The starting design was a 120-residue nanobody modelled against the bacterial competence protein ComFB, with all three CDR loops resting on a mostly helical face of the target.

Target sequence: MAGGNMEILDRPPLDRYDFSRMVNMWEQLVLEIVADMIERHEMCDCHDCVLDTTALALNSLPPRYWILGSYDAFCPPEKFTEDSMNVRLAEESVLRAYQLVSQNPHH

Starting nanobody: QVQLQESGGGSVQAGGSLRLSCVASGSTSNIHATDWYRQAPGKQRELVAGITFLDYIDYGDFVKGRFTISRDNAKNTVYLQMDSLKPEDTAVYYCAARALVDGVYFEDYWGHGTQVTVSS

Modelled complex:
């Protein structure tokens, strides 16, 4: 879970549950794409551009929250990130997000 | 506006090889992905191979390691190397490019196609 420092999770009644098992399946794929664009010099690498692009891309994708577990998981993470349809959707979301962010850059 | 020109098609005997080329011109900096599709008479068009601007590559299941897609950014060209060709590979092969237009929507551009004929 991004930001895994939410204080509500440290207090009753939620402190009895392991929310680190709840993940947005898009996060790893989107972050890998953003990192690759930065290394290829395909986007501005300032803090605001990177975070704004990442957040906008994630917000434009259909929700994919999963509970990671042992043998009860129905969609292992690598099957999701290796699926060509998911890779293409994530790349398109990041590219569109960056174009919107670059229209109004903070710098 | 993106324009695509295919070349490299032709006739070959089974087991032979061909290399298709797709040269892009126009607003090529906005191309997100370039794909090869094929269509045989009476069949639906199917993906053969695709490559994205971040070099993610995918292939149709029927390819089974026989074809290789690659890109030369300096020449704005995407290649499809086809080895171990079979008669069932006979089709018109189309190059398609997907580009982001006006920073808002993706649009597909298509070449005219090149015929590949594989005789037994």
């Amino acid at each position: 879970m991004a930001g895994g420092n939410m204080e509500i999770l440290d207090r009753p009644p939620l402190d009895r549950y392991d929310f680190s098992r709840m993940v947005n399946m898009w996060e790893q794929l989107v972050l890998e794409i953003v990192a690759d664009m930065i290394e290829r010099h395909e986007m501005c690498d300032c803090h605001d551009c990177v975070l704004d692009t990442t957040a906008l891309a994630l917000n434009s994708l259909p929700p994919r929250y999963w509970i990671l577990g042992s043998y009860d998981a129905f969609c292992p993470p690598e099957k999701f990130t290796e699926d060509s349809m998911n890779v293409r959707l994530a790349e398109e979301s990041v590219l569109r997000a960056y174009q919107l962010v670059s229209q109004n850059p903070h710098h | 506006q993106v324009q695509l020109q295919e070349s490299g098609g032709g006739s070959v005997q089974a087991g032979g090889s061909l290399r298709l080329s797709c040269v892009a011109s126009g607003s090529t900096s906005n191309i997100h992905a370039t794909d090869w599709y094929r269509q045989a008479p009476g069949k639906q068009r199917e993906l053969v191979a695709g490559i994205t601007f971040l070099d993610y590559i995918d292939y149709g299941d029927f390819v089974k390691g026989r074809f290789t897609i690659s890109r030369d950014n300096a020449k704005n060209t995407v290649y499809l190397q086809m080895d171990s060709l079979k008669p069932e590979d006979t089709a018109v092969y189309y190059c398609a490019a997907r580009a982001l237009v006006d920073g808002v929507y993706f649009e597909d551009y298509w070449g005219h196609g090149t015929q590949v004929t594989v005789s037994s």

Numbering runs sequentially along each chain and follows no antibody scheme. All structures and binding changes here were computed, not measured.

CDR2 laid F53 and L54 against the target's M37, while CDR3 lay along the target helix bearing E92, L95, R96 and Q99. Salt bridges tied the binder's D35 and D58 to the target's R88, binder D55 to target R40, and binder R98 to target E92. Each mutant was compared with the working design, the best one up to that point.

The first mutant was Y56->R + L100->G + F106->Y. In CDR2, Y56 had hydrogen-bonded to the backbone of target E82 and leaned on S84 and V87. In CDR3, L100 had touched target Q99, and F106 had covered E92, L95 and R96. Predicted binding after these replacements was sharply reduced. No reliable pose emerged, so any reason is an inference, but glycine removes a packing side chain and arginine adds positive charge to a loop already facing two target arginines.

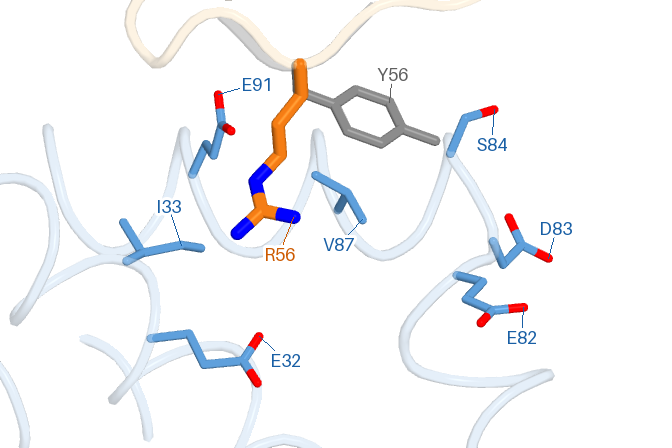
Y56->R near target E82, S84 and V87, with the old side chain gray, the new one orange and target residues blue. Throughout, dashed lines are the polar contacts of just the one model drawn; a bond that most other predictions lack is treated as absent in the text.

D35->T + F53->L + Y56->K changed the CDR1 aspartate paired with target R88, the ring against target M37 and L95, and the same tyrosine. The computation gave much weaker binding, with no dependable placement. Threonine cannot form a salt bridge and leucine covers less surface than phenylalanine, so either could have contributed.

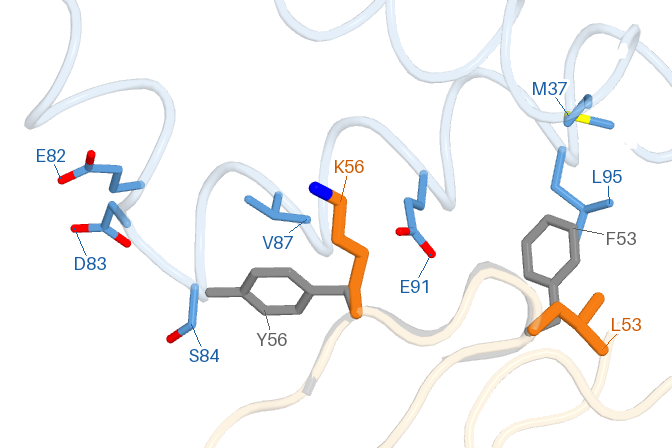
Y56->K and F53->L laid onto the earlier design's pose, near target M37, V87 and L95.

T52->R + F53->I + Y56->R stayed within CDR2. Besides F53 and Y56, it replaced a threonine that sat against target R88 and E91 and hydrogen-bonded to the latter. Set against the working design, this mutant was predicted to be a far weaker binder, and its position was uncertain. An arginine at 52 might pair with E91, but it would also bring bulk and like charge close to R88.

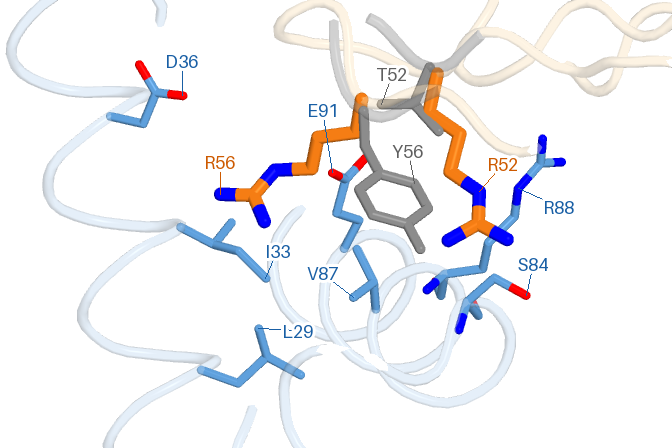
Y56->R and T52->R laid onto the earlier design's pose, near target V87, R88 and E91.

In G50->N + Y56->G + F106->L, a CDR2 glycine that only grazed target R88 was replaced along with the rings lying on target V87 and L95. The modelled complex weakened greatly and had no settled arrangement. Giving up two aromatic side chains probably cost packing, and asparagine may have crowded position 50.

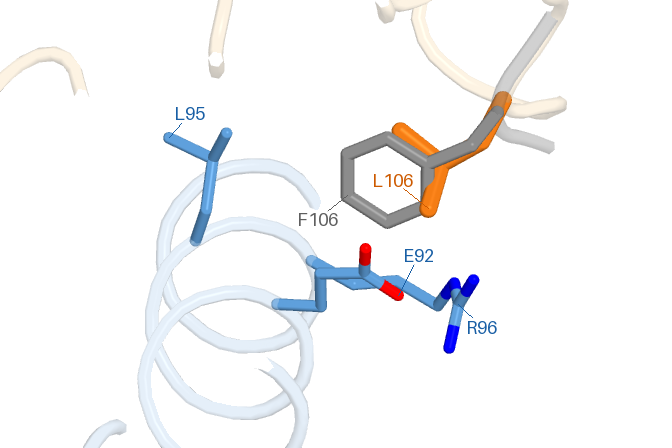
F106->L laid onto the earlier design's pose, beside target E92, L95 and R96.

Next came N30->S + A33->S + V104->E. In CDR1, N30 had no lasting target contact and A33 just brushed target R88. In CDR3, V104 hydrogen-bonded through its backbone to target R96. These replacements strengthened predicted binding, and the mutant became the working design. S33 now hydrogen-bonded to R88, E104 kept the backbone bond, and S30 stayed clear of the target. The added hydroxyl and a negative charge near R96 are both plausible benefits, though neither was tested alone.

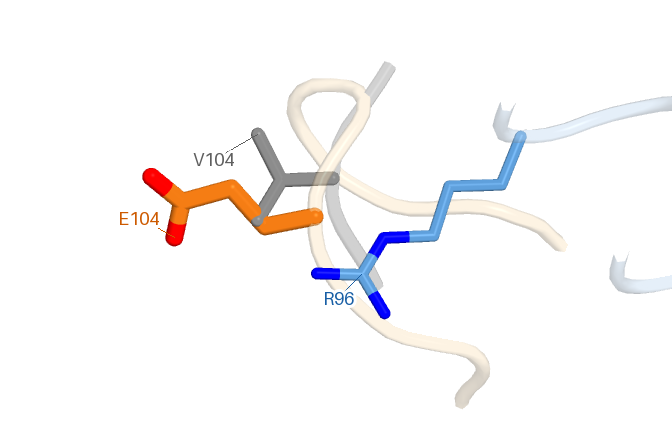
V104->E beside target R96.

G50->S + L54->W + L100->M revisited the glycine near target R88 and changed two leucines. In the working design, L54 nestled against target I33, M37 and E91, with a backbone hydrogen bond to R40, while L100 rested on target R96 and Q99. Binding afterwards was predicted to be much reduced, and no credible pose was found. Tryptophan may simply have been too large for the space that L54 filled.

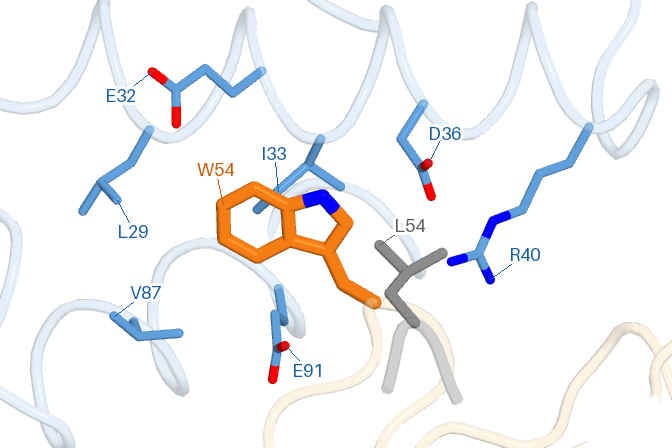
L54->W among target I33, D36, R40 and E91.

D55->S + D58->Y + E104->N replaced three acidic residues. D55 had paired with target R40, D58 had paired with R88 and hydrogen-bonded to S84, and E104 had made the backbone bond to R96. Far weaker binding was computed, without a trustworthy structure. Each lost charge had been near a target arginine, which suggests that removing them together spoiled the electrostatic match.

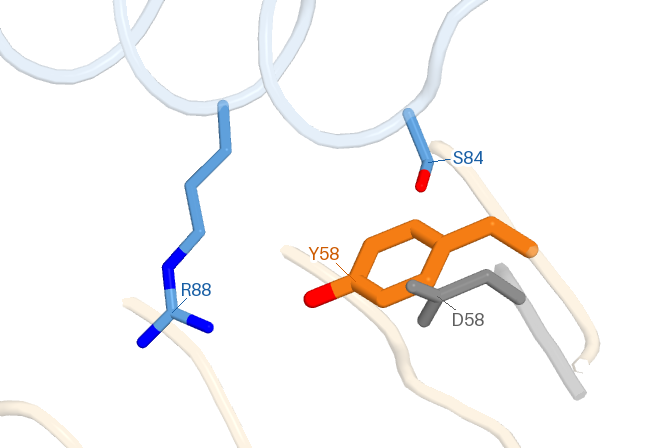
D58->Y beside target S84 and R88.

T52->N + Y56->R + D102->K altered the threonine bonded to target E91, the tyrosine that now touched only V87, and a CDR3 aspartate with no regular contact. Compared with the working design, this was a much poorer binder in the prediction and could not be placed with confidence. The shift toward positive charge probably suited this arginine-rich face badly, and asparagine may not have reproduced the threonine's fit.

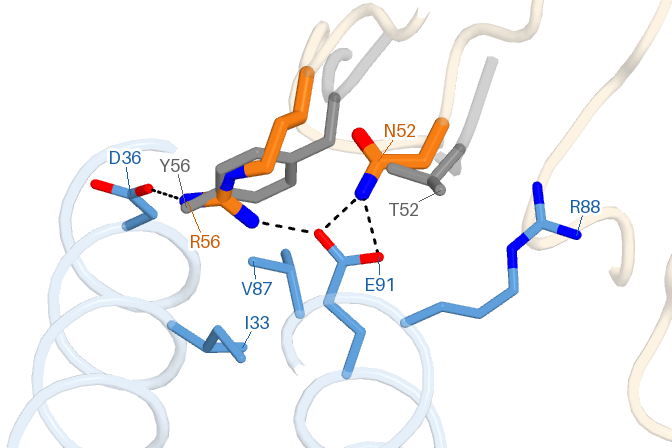
Y56->R and T52->N near target V87, R88 and E91.

D35->E + Y56->I + L100->F kept each residue's broad character, at positions touching target R88, V87, and R96 and Q99, respectively. With these replacements the predicted complex weakened severely, leaving no clear pose to inspect. Glutamate retains the charge but reaches farther, so the R88 bridge may depend on length, although either of the other changes could be responsible.

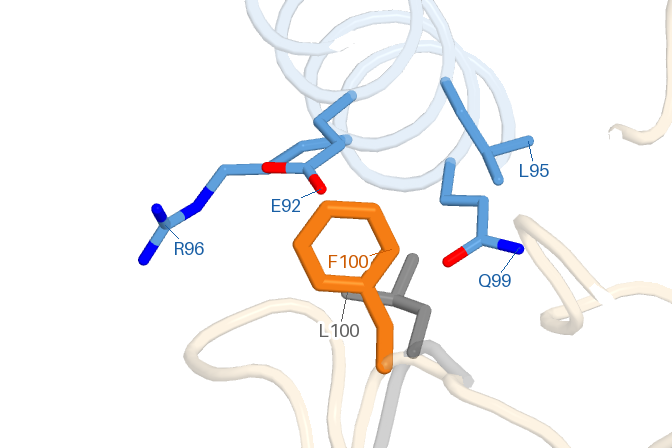
L100->F near target L95, R96 and Q99.

D58->T + L100->F + F106->H changed the aspartate contacting target S84 and R88, the leucine on R96 and Q99, and the phenylalanine then resting on E92. The combination greatly weakened predicted binding, and the placement was unreliable. A bulkier residue at 100 and a more polar ring at 106 may have unsettled CDR3 just as CDR2 lost a salt bridge.

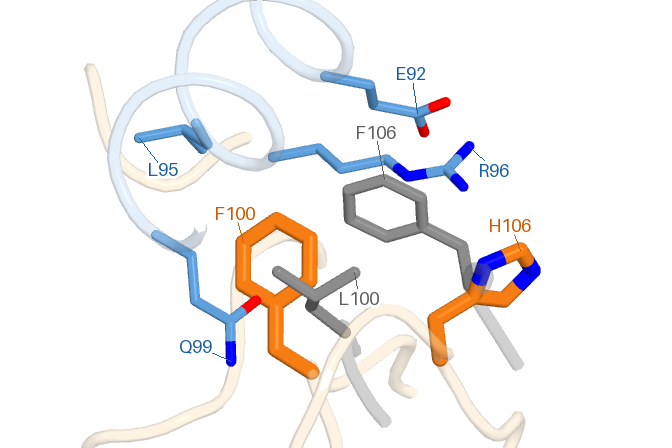
L100->F and F106->H along target E92, L95, R96 and Q99.

S33->G + G50->Q + D58->Y gathered around target R88, which had a hydrogen bond from S33, a glancing contact from G50 and a salt bridge from D58. Modelled binding after the change was far lower. G33 made no consistent contact, Q50 only skimmed target S84 and R88, and Y58 lay on S84 and V87. CDR2 also rearranged its contacts: the backbones of F53 and L54 bonded to target E91 and Y56 reached target I33, but T52 lost its packing against R88 and E91, and F53 left M37. The new contacts apparently could not make up for the loosened hold on R88 and the lost packing.

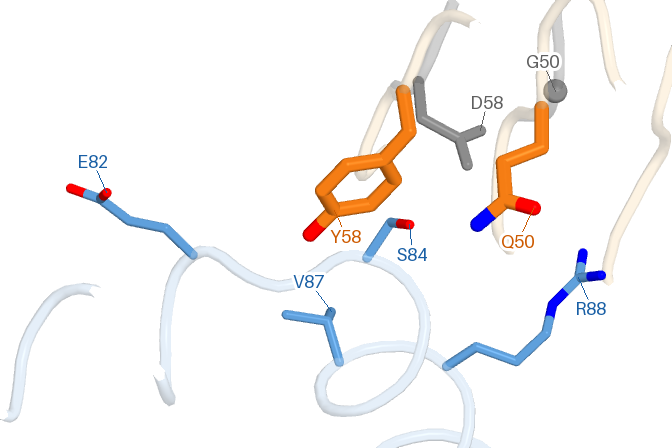
D58->Y and G50->Q near target S84, V87 and R88.

H32->A + Y56->D + D102->G replaced a CDR1 histidine lying against target E91, E92 and L95, the tyrosine on V87, and the CDR3 aspartate with no steady partner. Tighter binding was computed, and this mutant took over as the working design. A32 only lightly touched E92 and L95, D56 still met V87, G102 had no lasting contact, and F53 gained packing against E91. Two like-charge pairs also appeared, binder D56 near target E91 and framework R71 near target R40. The contacts do not readily explain the gain, though trimming H32 may have let F53 settle closer.

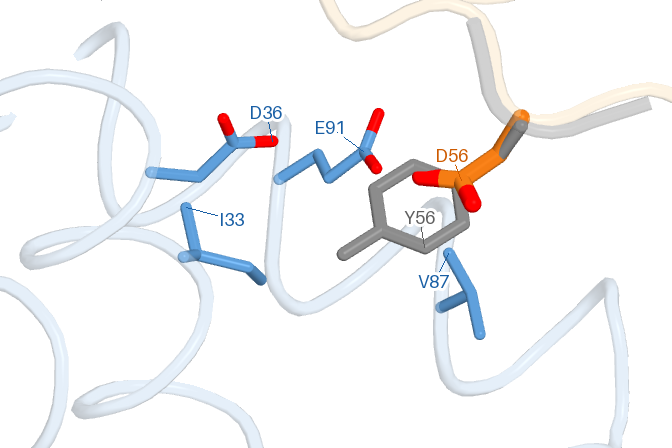
Y56->D among target I33, D36, V87 and E91.

A32->M + D35->Y + F106->Y enlarged the alanine grazing target E92 and L95, the aspartate bridging to R88, and the ring on E92, L95 and R96. Against the working design, the mutant was expected to bind far more weakly, and it found no convincing pose. Crowding and the loss of D35's charge were both likely liabilities.

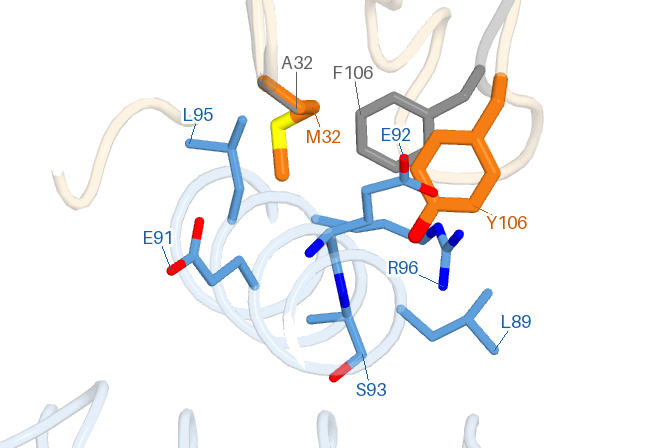
F106->Y and A32->M laid onto the earlier design's pose, near target E91, E92, L95 and R96.

D58->S + R98->K + G103->E changed the aspartate paired with target R88, the CDR3 arginine paired with target E92, and a CDR3 glycine in slight contact with R96. The predicted complex held about as well as before, and the working design was kept. S58 hardly reached R88, K98 preserved the salt bridge, and F106 lost contact with R96. The binder's E103 lay against the target's Q99, L100 and Q103, hydrogen-bonding to that Q103. These additions may have offset the losses, and the D58 bridge was evidently dispensable in this setting.

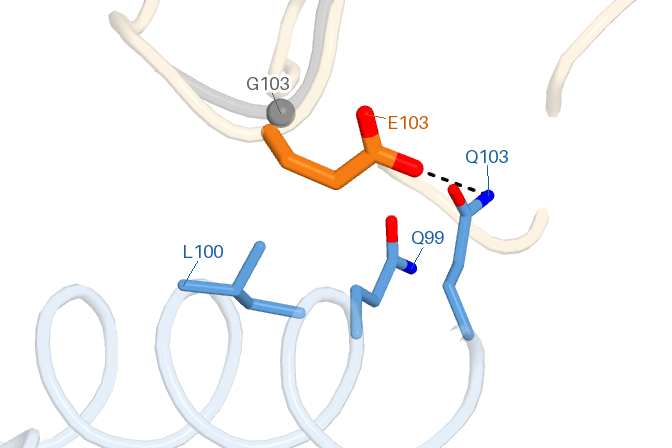
G103->E beside the target's Q99, L100 and Q103.

D35->V + I51->V + D55->N replaced the aspartates paired with target R88 and R40, plus a CDR2 isoleucine at the fringe of R88. This weakened predicted binding by a wide margin, with no secure pose. Asparagine resembles aspartate in shape but lacks its charge, so the loss of both salt bridges is the simplest reading.

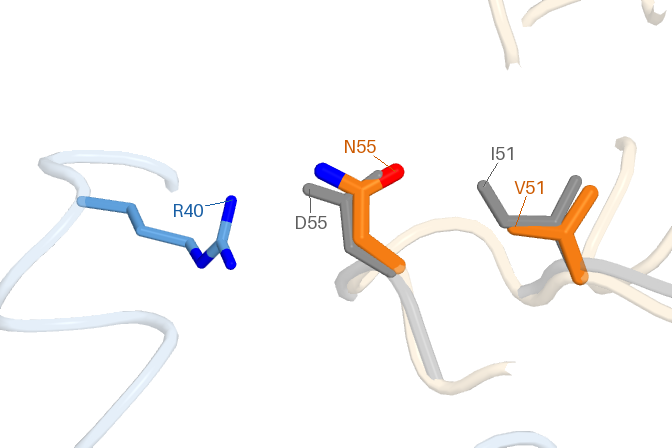
D55->N and I51->V with target R40.

I31->K + G50->N + T52->N changed a CDR1 isoleucine just touching target L95, the glycine by R88 and the threonine bonded to E91. Predicted binding after these replacements fell steeply, and the arrangement was again uncertain. Larger residues at 50 and 52 may have disturbed the seating of CDR2, as every mutant altering either position fared badly.

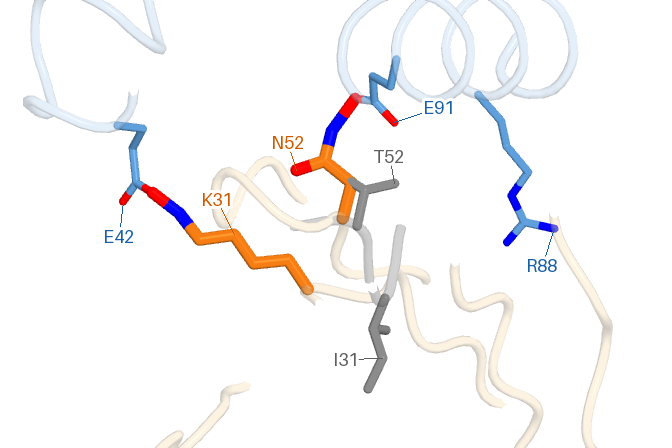
T52->N and I31->K with target E42, R88 and E91.

The best design overall carried N30->S + A33->S + V104->E together with H32->A + Y56->D + D102->G. It was predicted to bind far better than the start, with moderate confidence in its interface.

Final nanobody: QVQLQESGGGSVQAGGSLRLSCVASGSTSSIASTDWYRQAPGKQRELVAGITFLDDIDYGDFVKGRFTISRDNAKNTVYLQMDSLKPEDTAVYYCAARALVGGEYFEDYWGHGTQVTVSS

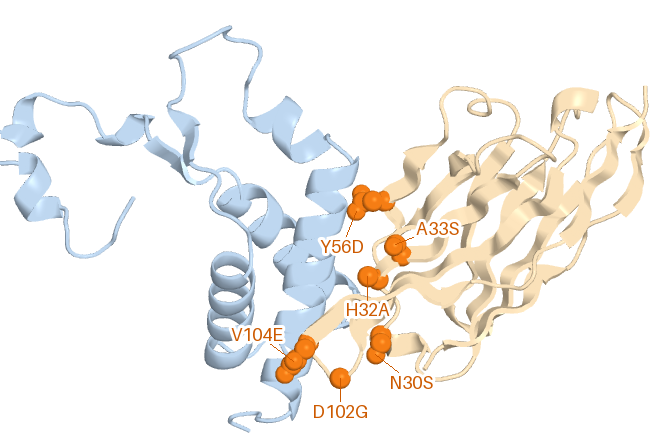
The whole final complex, with the target pale blue, the binder pale orange and side chains differing from the start as orange spheres.

Because replacements always came in groups, what this target wants is inferred from patterns. The predictions favor short acidic side chains at binder positions 35 and 55, facing target R88 and R40, with S33 adding a hydrogen bond to R88. D58 also pairs with R88, though serine was tolerated there alongside other changes. Target E92 is served by a positive residue at 98, either arginine or lysine, and target E91 by a compact, hydrogen-bonding T52.

For packing, the predictions favor keeping F53 and L54 over target M37, L100 against R96 and Q99, and F106 across E92, L95 and R96. They also lean toward small residues at 32 and 50 and aspartate at 56. The things to avoid are positive charge at 56, added bulk at 50, 52, 54 or 100, and stripping several acidic partners from the target's arginines at once.